Target, a DUF2249 domain-containing protein from a Flavobacteriales bacterium: MALAFKRVDIRGLSSKLATEKLVSSLNNRKKDEPLWLIDDKEPLDCYAYLIQENYLFETFIMSSREYRVFVGWSYN

Starting binder, a 124-residue nanobody: QVQLVESGGGLVQAGDSLRLACAASGITFSTYSIGWFRQAPGKEREYIARILAVGGYTYYADSVKGRYTISRDNAKNTAYLQMNSLKPEDTANYYCAAVDSRYGGFFDEDNSYWGQGTQVTVSS

The two are predicted to dock like this:
Amino acid sequence: MALAFKRVDIRGLSSKLATEKLVSSLNNRKKDEPLWLIDDKEPLDCYAYLIQENYLFETFIMSSREYRVFVGWSYN
Amino acid sequence: QVQLVESGGGLVQAGDSLRLACAASGITFSTYSIGWFRQAPGKEREYIARILAVGGYTYYADSVKGRYTISRDNAKNTAYLQMNSLKPEDTANYYCAAVDSRYGGFFDEDNSYWGQGTQVTVSS
Repeated sequence: MALAFKRVDIRGLSSKLATEKLVSSLNNRKKDEPLWLIDDKEPLDCYAYLIQENYLFETFIMSSREYRVFVGWSYN
Repeated sequence: QVQLVESGGGLVQAGDSLRLACAASGITFSTYSIGWFRQAPGKEREYIARILAVGGYTYYADSVKGRYTISRDNAKNTAYLQMNSLKPEDTANYYCAAVDSRYGGFFDEDNSYWGQGTQVTVSS
């Protein structure tokens, strides 16, 4: 498994804190470099943010307890 | 209407190569991630390769890593799976699937478009 990009672990966080951590990580990343968002469930509030802000993203289900979301850049 | 059509399957001998194609219509191909799956008789469907809309990044199952290469040509709305050093264990029906990366989701019946499959048979 080649996780060459920053990992943002939101397991155990409330939906609000998880979204805040994602937003902070997106704002602090190198320009347009993808990041991995790691959760133990499907992070629906994070999806809502990503969709609202026009990000491309893809979710990998590694197990019932490990979801990895590959977050790219904003499209337009 | 969205359609994915696989092609390039056939009967080959162990050690041979094949190139599968997945031609897509009815979607904005460049924002879709494409996955390849295979299903051998009596086995569960196996997720074997993915090429993302984001950056064209690729991921492979351990069972095919080093032997298979996924690629895409957005101008032709087509993804490819180059399969080298084929083994009898690679015998399966191969499917492509597409997920819209603008909305995320998983390669499953609710979030994905699926092709009808192409048969690959590898004799010893």

The site centered on a target strand that included L56, E58 and F60, with F70, G72 and W73 nearby, so an acidic side chain lay amid largely hydrophobic ones. The binder's CDR2 covered much of this surface, and CDR3 ran alongside the strand. Binder S33, R50 and S101 converged on target E58.

Residues are numbered sequentially along each chain, not by an antibody scheme. All structures and binding effects were computed, and none was measured. Each mutant was built from the best design so far, called the reference, which was initially the starting nanobody.

## Mutant 1: V54G

Predicted effect of V54G on binding: probable impairment. In the reference, this CDR2 valine rested against target L56, F70, G72 and W73. The mutant could not be placed reliably on the target. Glycine presumably gave up that hydrophobic contact and may also have loosened the loop.

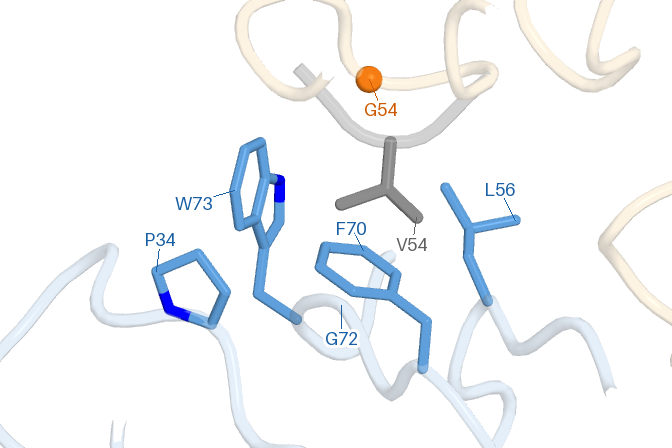
V54G, with the old side chain in gray, the new residue in orange, and target P34, L56, F70, G72 and W73 in blue. Throughout, dashed lines are the polar contacts of just the one model drawn; the discussion ignores those that don't recur across predictions.

## Mutant 2: S33N and Y59D

Here S33N and Y59D were examined together, and predicted binding was diminished. S33 in CDR1 had hydrogen-bonded to target E58, while Y59 in CDR2 had lain against target W36 and F60. No dependable complex emerged. Aspartate seemed a poor partner for aromatic rings, but its effect could not be separated from that of asparagine.

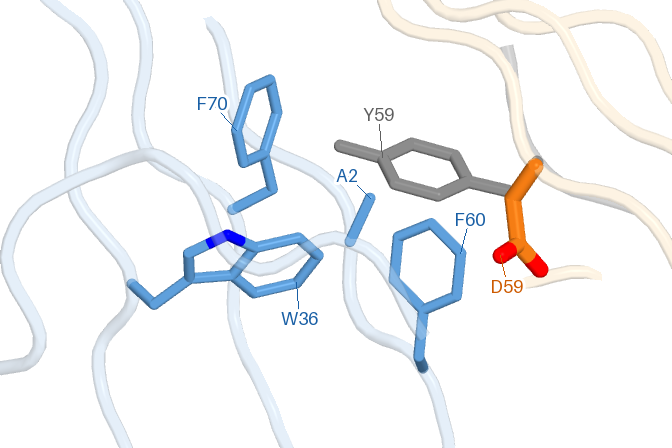
Y59D laid onto the reference pose, near target W36, F60 and F70.

## Mutant 3: S33L

What S33L did to modelled binding, relative to the reference, was reduce it. Leucine lacks the hydroxyl that serine had offered target E58. The mutant's position was uncertain, but nonpolar bulk probably crowded the carboxylate while leaving it short of a partner.

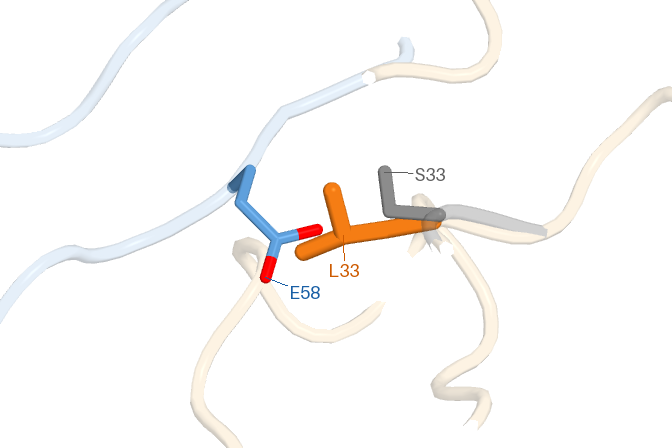
S33L superimposed on the reference pose beside target E58.

## Mutant 4: S33D and R50H

The S33D and R50H mutant was predicted to bind the target worse. Both original residues had engaged target E58, S33 by a hydrogen bond and R50 of CDR2 by a salt bridge, and R50 had also touched target F60. No clear binding geometry was found. Adding a negative charge near the glutamate while removing a positive one plausibly caused repulsion.

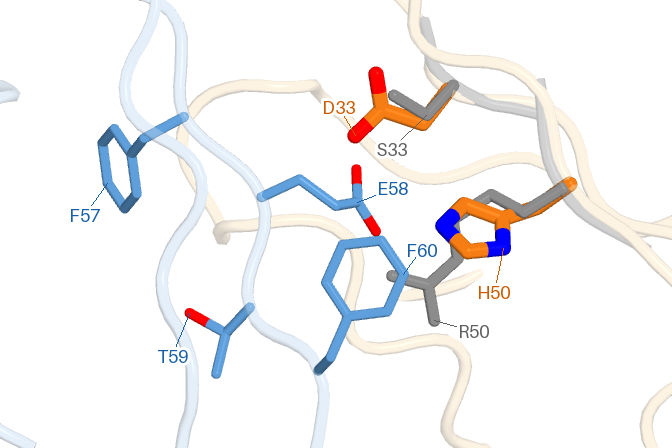
S33D and R50H laid onto the reference pose, with target F57, E58, T59 and F60.

## Mutant 5: R102G

For R102G, computed binding deteriorated. This CDR3 arginine had leaned on target L56 and Y75, contacts that suit its long aliphatic stem and flat guanidinium group. The mutant had no trustworthy pose, leaving lost packing and a more flexible loop as possible explanations.

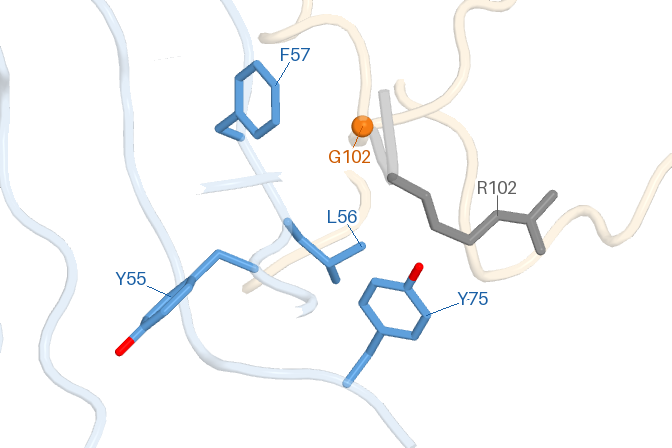
R102G overlaid on the reference pose, with target Y55, L56, F57 and Y75.

## Mutant 6: G105P and F106R

The predicted outcome for G105P with F106R, compared with the reference, was a loss. In CDR3, G105 had only grazed target T59, whereas F106 had contacted target E42, T59, I61 and Y67. The new contacts could not be assigned with confidence. Proline may have distorted the loop, or arginine may have fitted poorly on this partly hydrophobic patch despite the nearby glutamate.

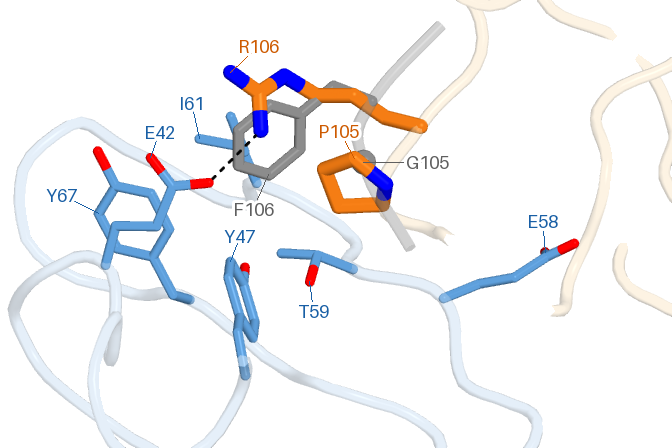
G105P and F106R with target E42, T59, I61 and Y67.

## Mutant 7: S33V

Modelled effect of S33V on binding: probable impairment. Valine is closer to serine in size than leucine is, yet it too lacks a hydroxyl to offer target E58, and again no convincing complex formed. The two single substitutions suggested that this position needed a small hydrogen-bond donor.

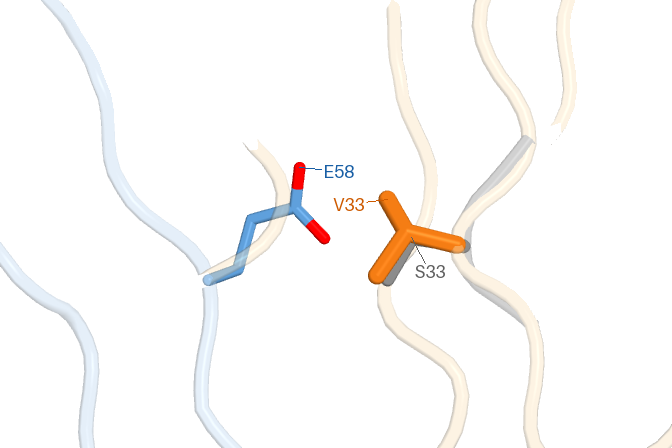
S33V laid onto the reference pose next to target E58.

## Mutant 8: V99T and F106I

Here V99T and F106I were examined, and predicted binding was greatly enhanced. Both lay in CDR3. V99 had brushed target E58, while T99 made no consistent target contact. Of the target residues that F106 had reached (E42, T59, I61 and Y67), I106 kept only T59. Elsewhere, binder G104 gained a backbone-to-backbone hydrogen bond with target T59, and binder R50 lost its salt bridge to target E58.

The loop may have settled closer against the target strand, with better backbone pairing outweighing the lost side-chain contacts. Neither substitution was tested alone, so the credit belonged to the pair. Both were carried forward in the new reference.

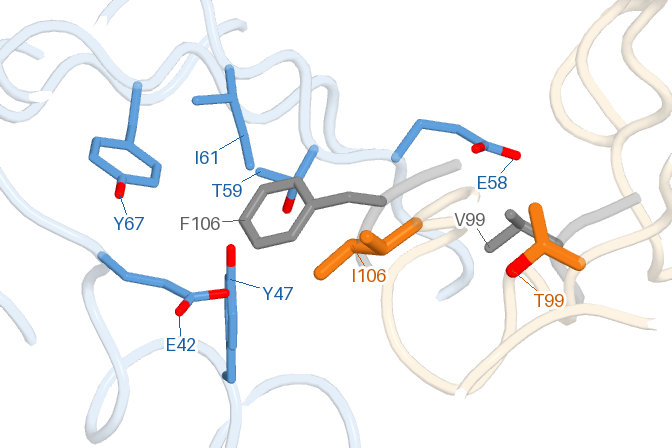
V99T and F106I with target E42, E58, T59, I61 and Y67.

## Mutant 9: Y59I

What Y59I did to predicted binding, relative to the new reference, was improve it. The CDR2 tyrosine had contacted target W36 and F60, and isoleucine kept F60 while exchanging W36 for L3. Its neighbors also gained contacts: binder A53 formed a backbone hydrogen bond to target E58, V54 reached target P34, and Y57 met target L3. The smaller hydrophobic side chain apparently let CDR2 seat more snugly. Y59I joined V99T and F106I in the reference.

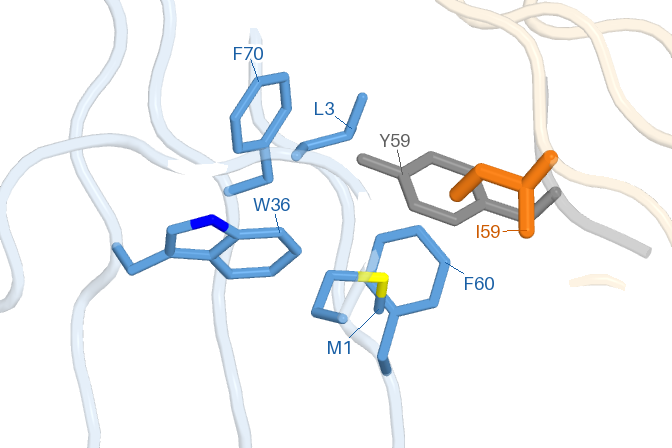
Y59I among target M1, L3, W36, F60 and F70.

## Mutant 10: S33H and R50N

The S33H and R50N mutant was expected to bind far worse. In the reference, S33 still hydrogen-bonded to target E58, and R50 lay against target F60. No reliable pose was obtained. Histidine may have been too bulky beside the glutamate, or asparagine too short to reach the ring.

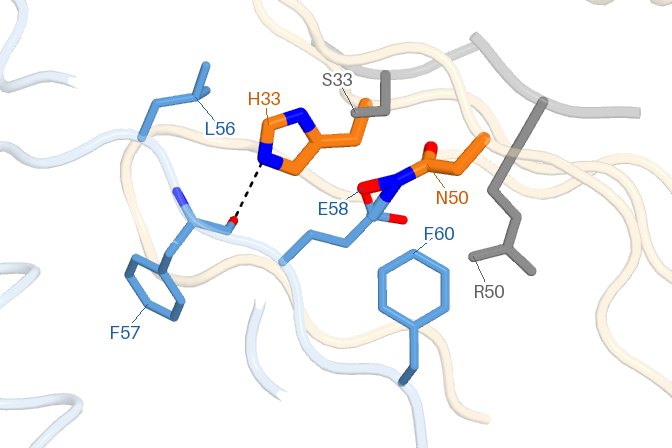
S33H and R50N with target L56, F57, E58 and F60.

## Mutant 11: S33K and R102M

For S33K with R102M, modelled binding deteriorated sharply. The substitutions replaced the serine bonded to target E58 and the arginine resting on target Y75, and the mutant's placement was unresolved. Lysine can pair with glutamate, but it may have been too long for a space that fitted serine. Methionine could also have contributed to the loss.

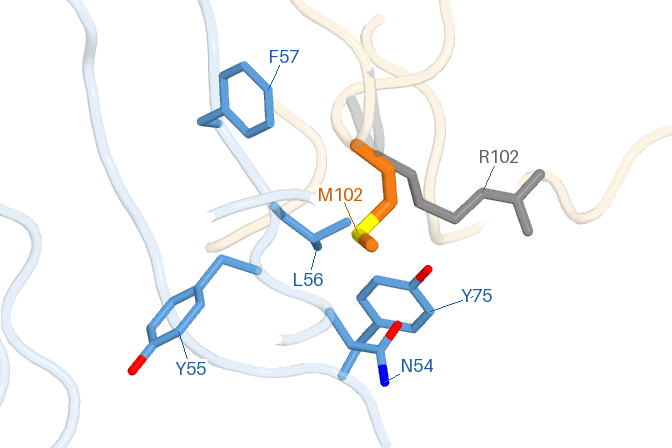
R102M superimposed on the reference pose, near target Y55, L56 and Y75.

## Mutant 12: G55S

The computed outcome for G55S, against the reference, was a large loss. This CDR2 glycine had made only glancing contact with target W73, and serine lightly touched both W73 and P34. The main changes were nearby: binder A53 lost its hydrogen bond to target E58, V54 left target W73, and Y57 traded target L3 for W36. Glycine tolerates backbone angles that other residues resist, so it may have allowed a loop shape on which its neighbors depended.

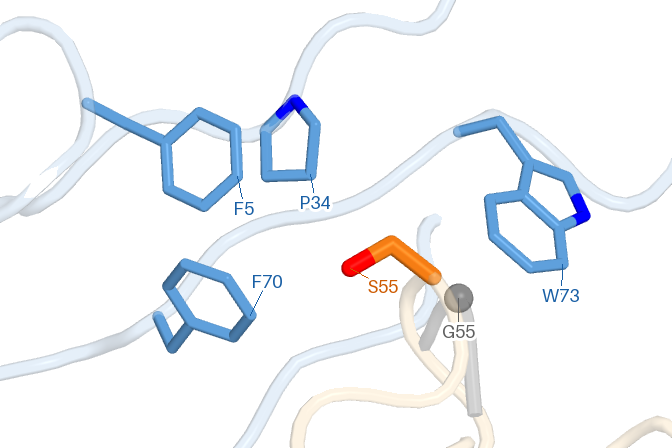
G55S with target F5, P34, F70 and W73.

## Mutant 13: T31I and L52N

Predicted effect of T31I with L52N on binding: probable severe impairment. T31 in CDR1 had touched target L56, and L52 in CDR2 had sat against target E58, F60 and F70. Modelling gave no credible arrangement for the mutant. A polar amide probably matched the two rings poorly, although a cost from T31I could not be excluded.

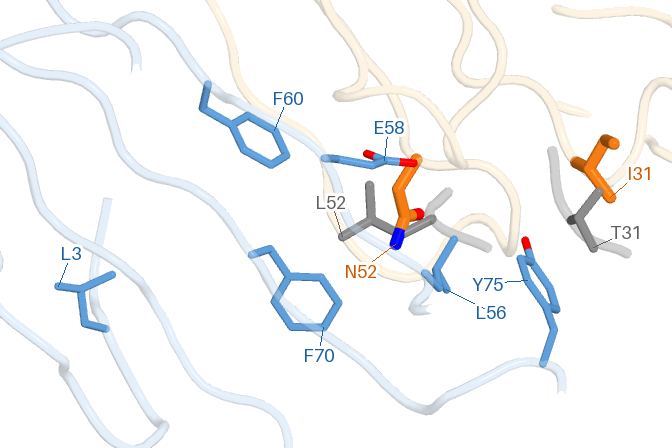
T31I and L52N with target L56, E58, F60 and F70.

## Mutant 14: S101G

Here S101G was examined, and computed binding was greatly diminished. This CDR3 serine had contacted target L56, paired with the backbone of target F57 and hydrogen-bonded to target E58. The mutant could not be positioned with confidence. Glycine could in principle keep the backbone bond, so the missing side chain or added flexibility seemed the likelier cause.

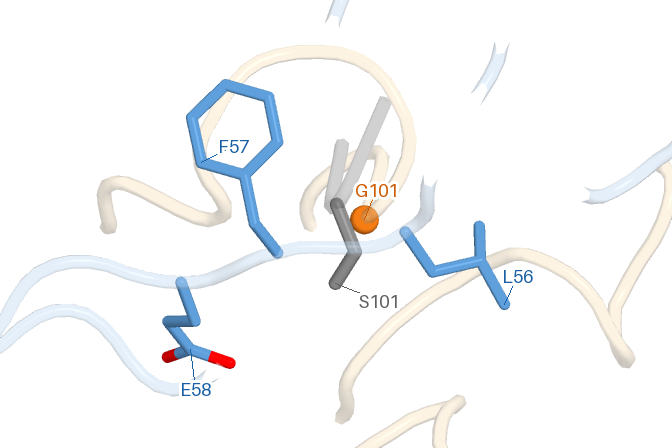
S101G beside target L56, F57 and E58.

## Mutant 15: L52T

What L52T did to predicted binding was reduce it substantially. Leucine had spanned target E58, F60 and F70, whereas threonine reached only E58. Binder Y57 and I59 both lost target L3, and I106 lost target T59. Binder R50 regained its salt bridge to target E58, and S101 packed against that glutamate, but these gains did not compensate. Hydrophobic coverage of the two phenylalanines appeared to matter more than the ion pair.

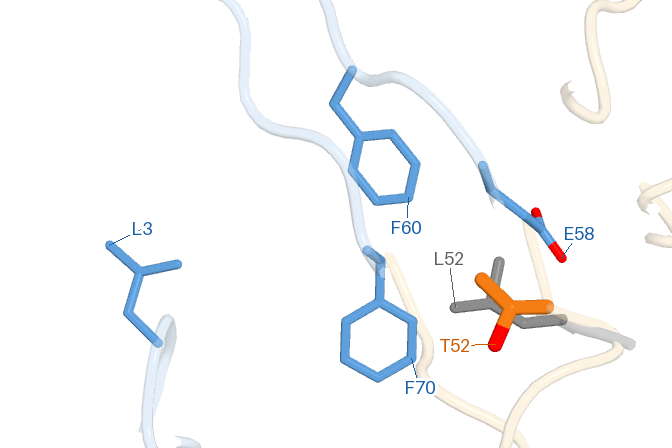
L52T with target L3, E58, F60 and F70.

## Mutant 16: A53P and Y103R

The A53P and Y103R mutant was predicted to bind much worse. The backbone of A53 in CDR2 had hydrogen-bonded to target E58, and Y103 in CDR3 had covered target I51. No well-defined complex resulted. Proline has no amide hydrogen to donate, and arginine would bring charge to a hydrophobic contact, so either could have been responsible.

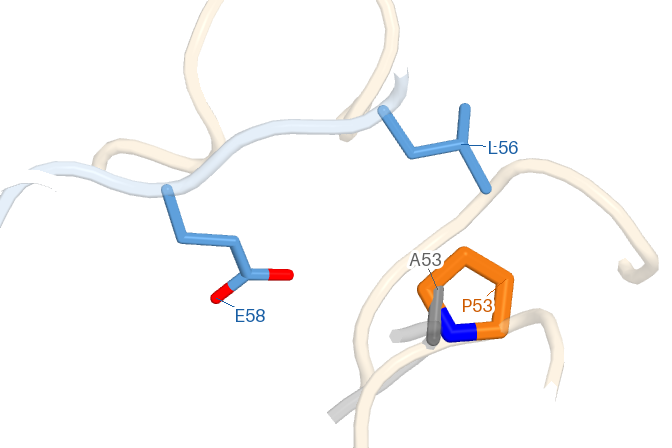
A53P near target L56 and E58.

## Final design

The best design carried Y59I, V99T and F106I. It was predicted to bind far better than the starting nanobody, with moderate confidence in the modelled interface.

Final sequence: QVQLVESGGGLVQAGDSLRLACAASGITFSTYSIGWFRQAPGKEREYIARILAVGGYTIYADSVKGRYTISRDNAKNTAYLQMNSLKPEDTANYYCAATDSRYGGIFDEDNSYWGQGTQVTVSS

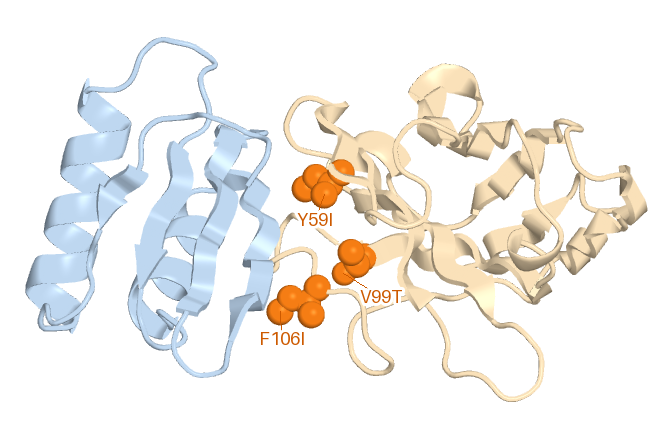
The whole final complex, with the target in pale blue, the binder in pale orange and the side chains that differ from the start as orange spheres.

## What the target wants

The predictions favored small, neutral hydrogen-bond donors around target E58, supplied by binder S33, S101 and the backbone of A53. A salt bridge from binder R50 was dispensable. They also favored CDR3 backbone pairing, from binder S101 and G104 to target F57 and T59, with the second bond appearing when T99 and I106 arrived together.

Around this polar center, the preferred contacts were hydrophobic: binder L52 on target F60 and F70, V54 on the patch around target L56 and W73, and isoleucine rather than tyrosine at binder position 59, against target L3 and F60. Binder Y57, R102 and Y103 added packing, and G55 seemed to preserve the shape of CDR2.

The predictions argued against larger or nonpolar residues at binder position 33, short polar ones at 52, serine at 55, and glycine at 54, 101 or 102. Mutants that put proline in the loops or charge in place of aromatic residues also fared poorly, though those substitutions were tested only in pairs.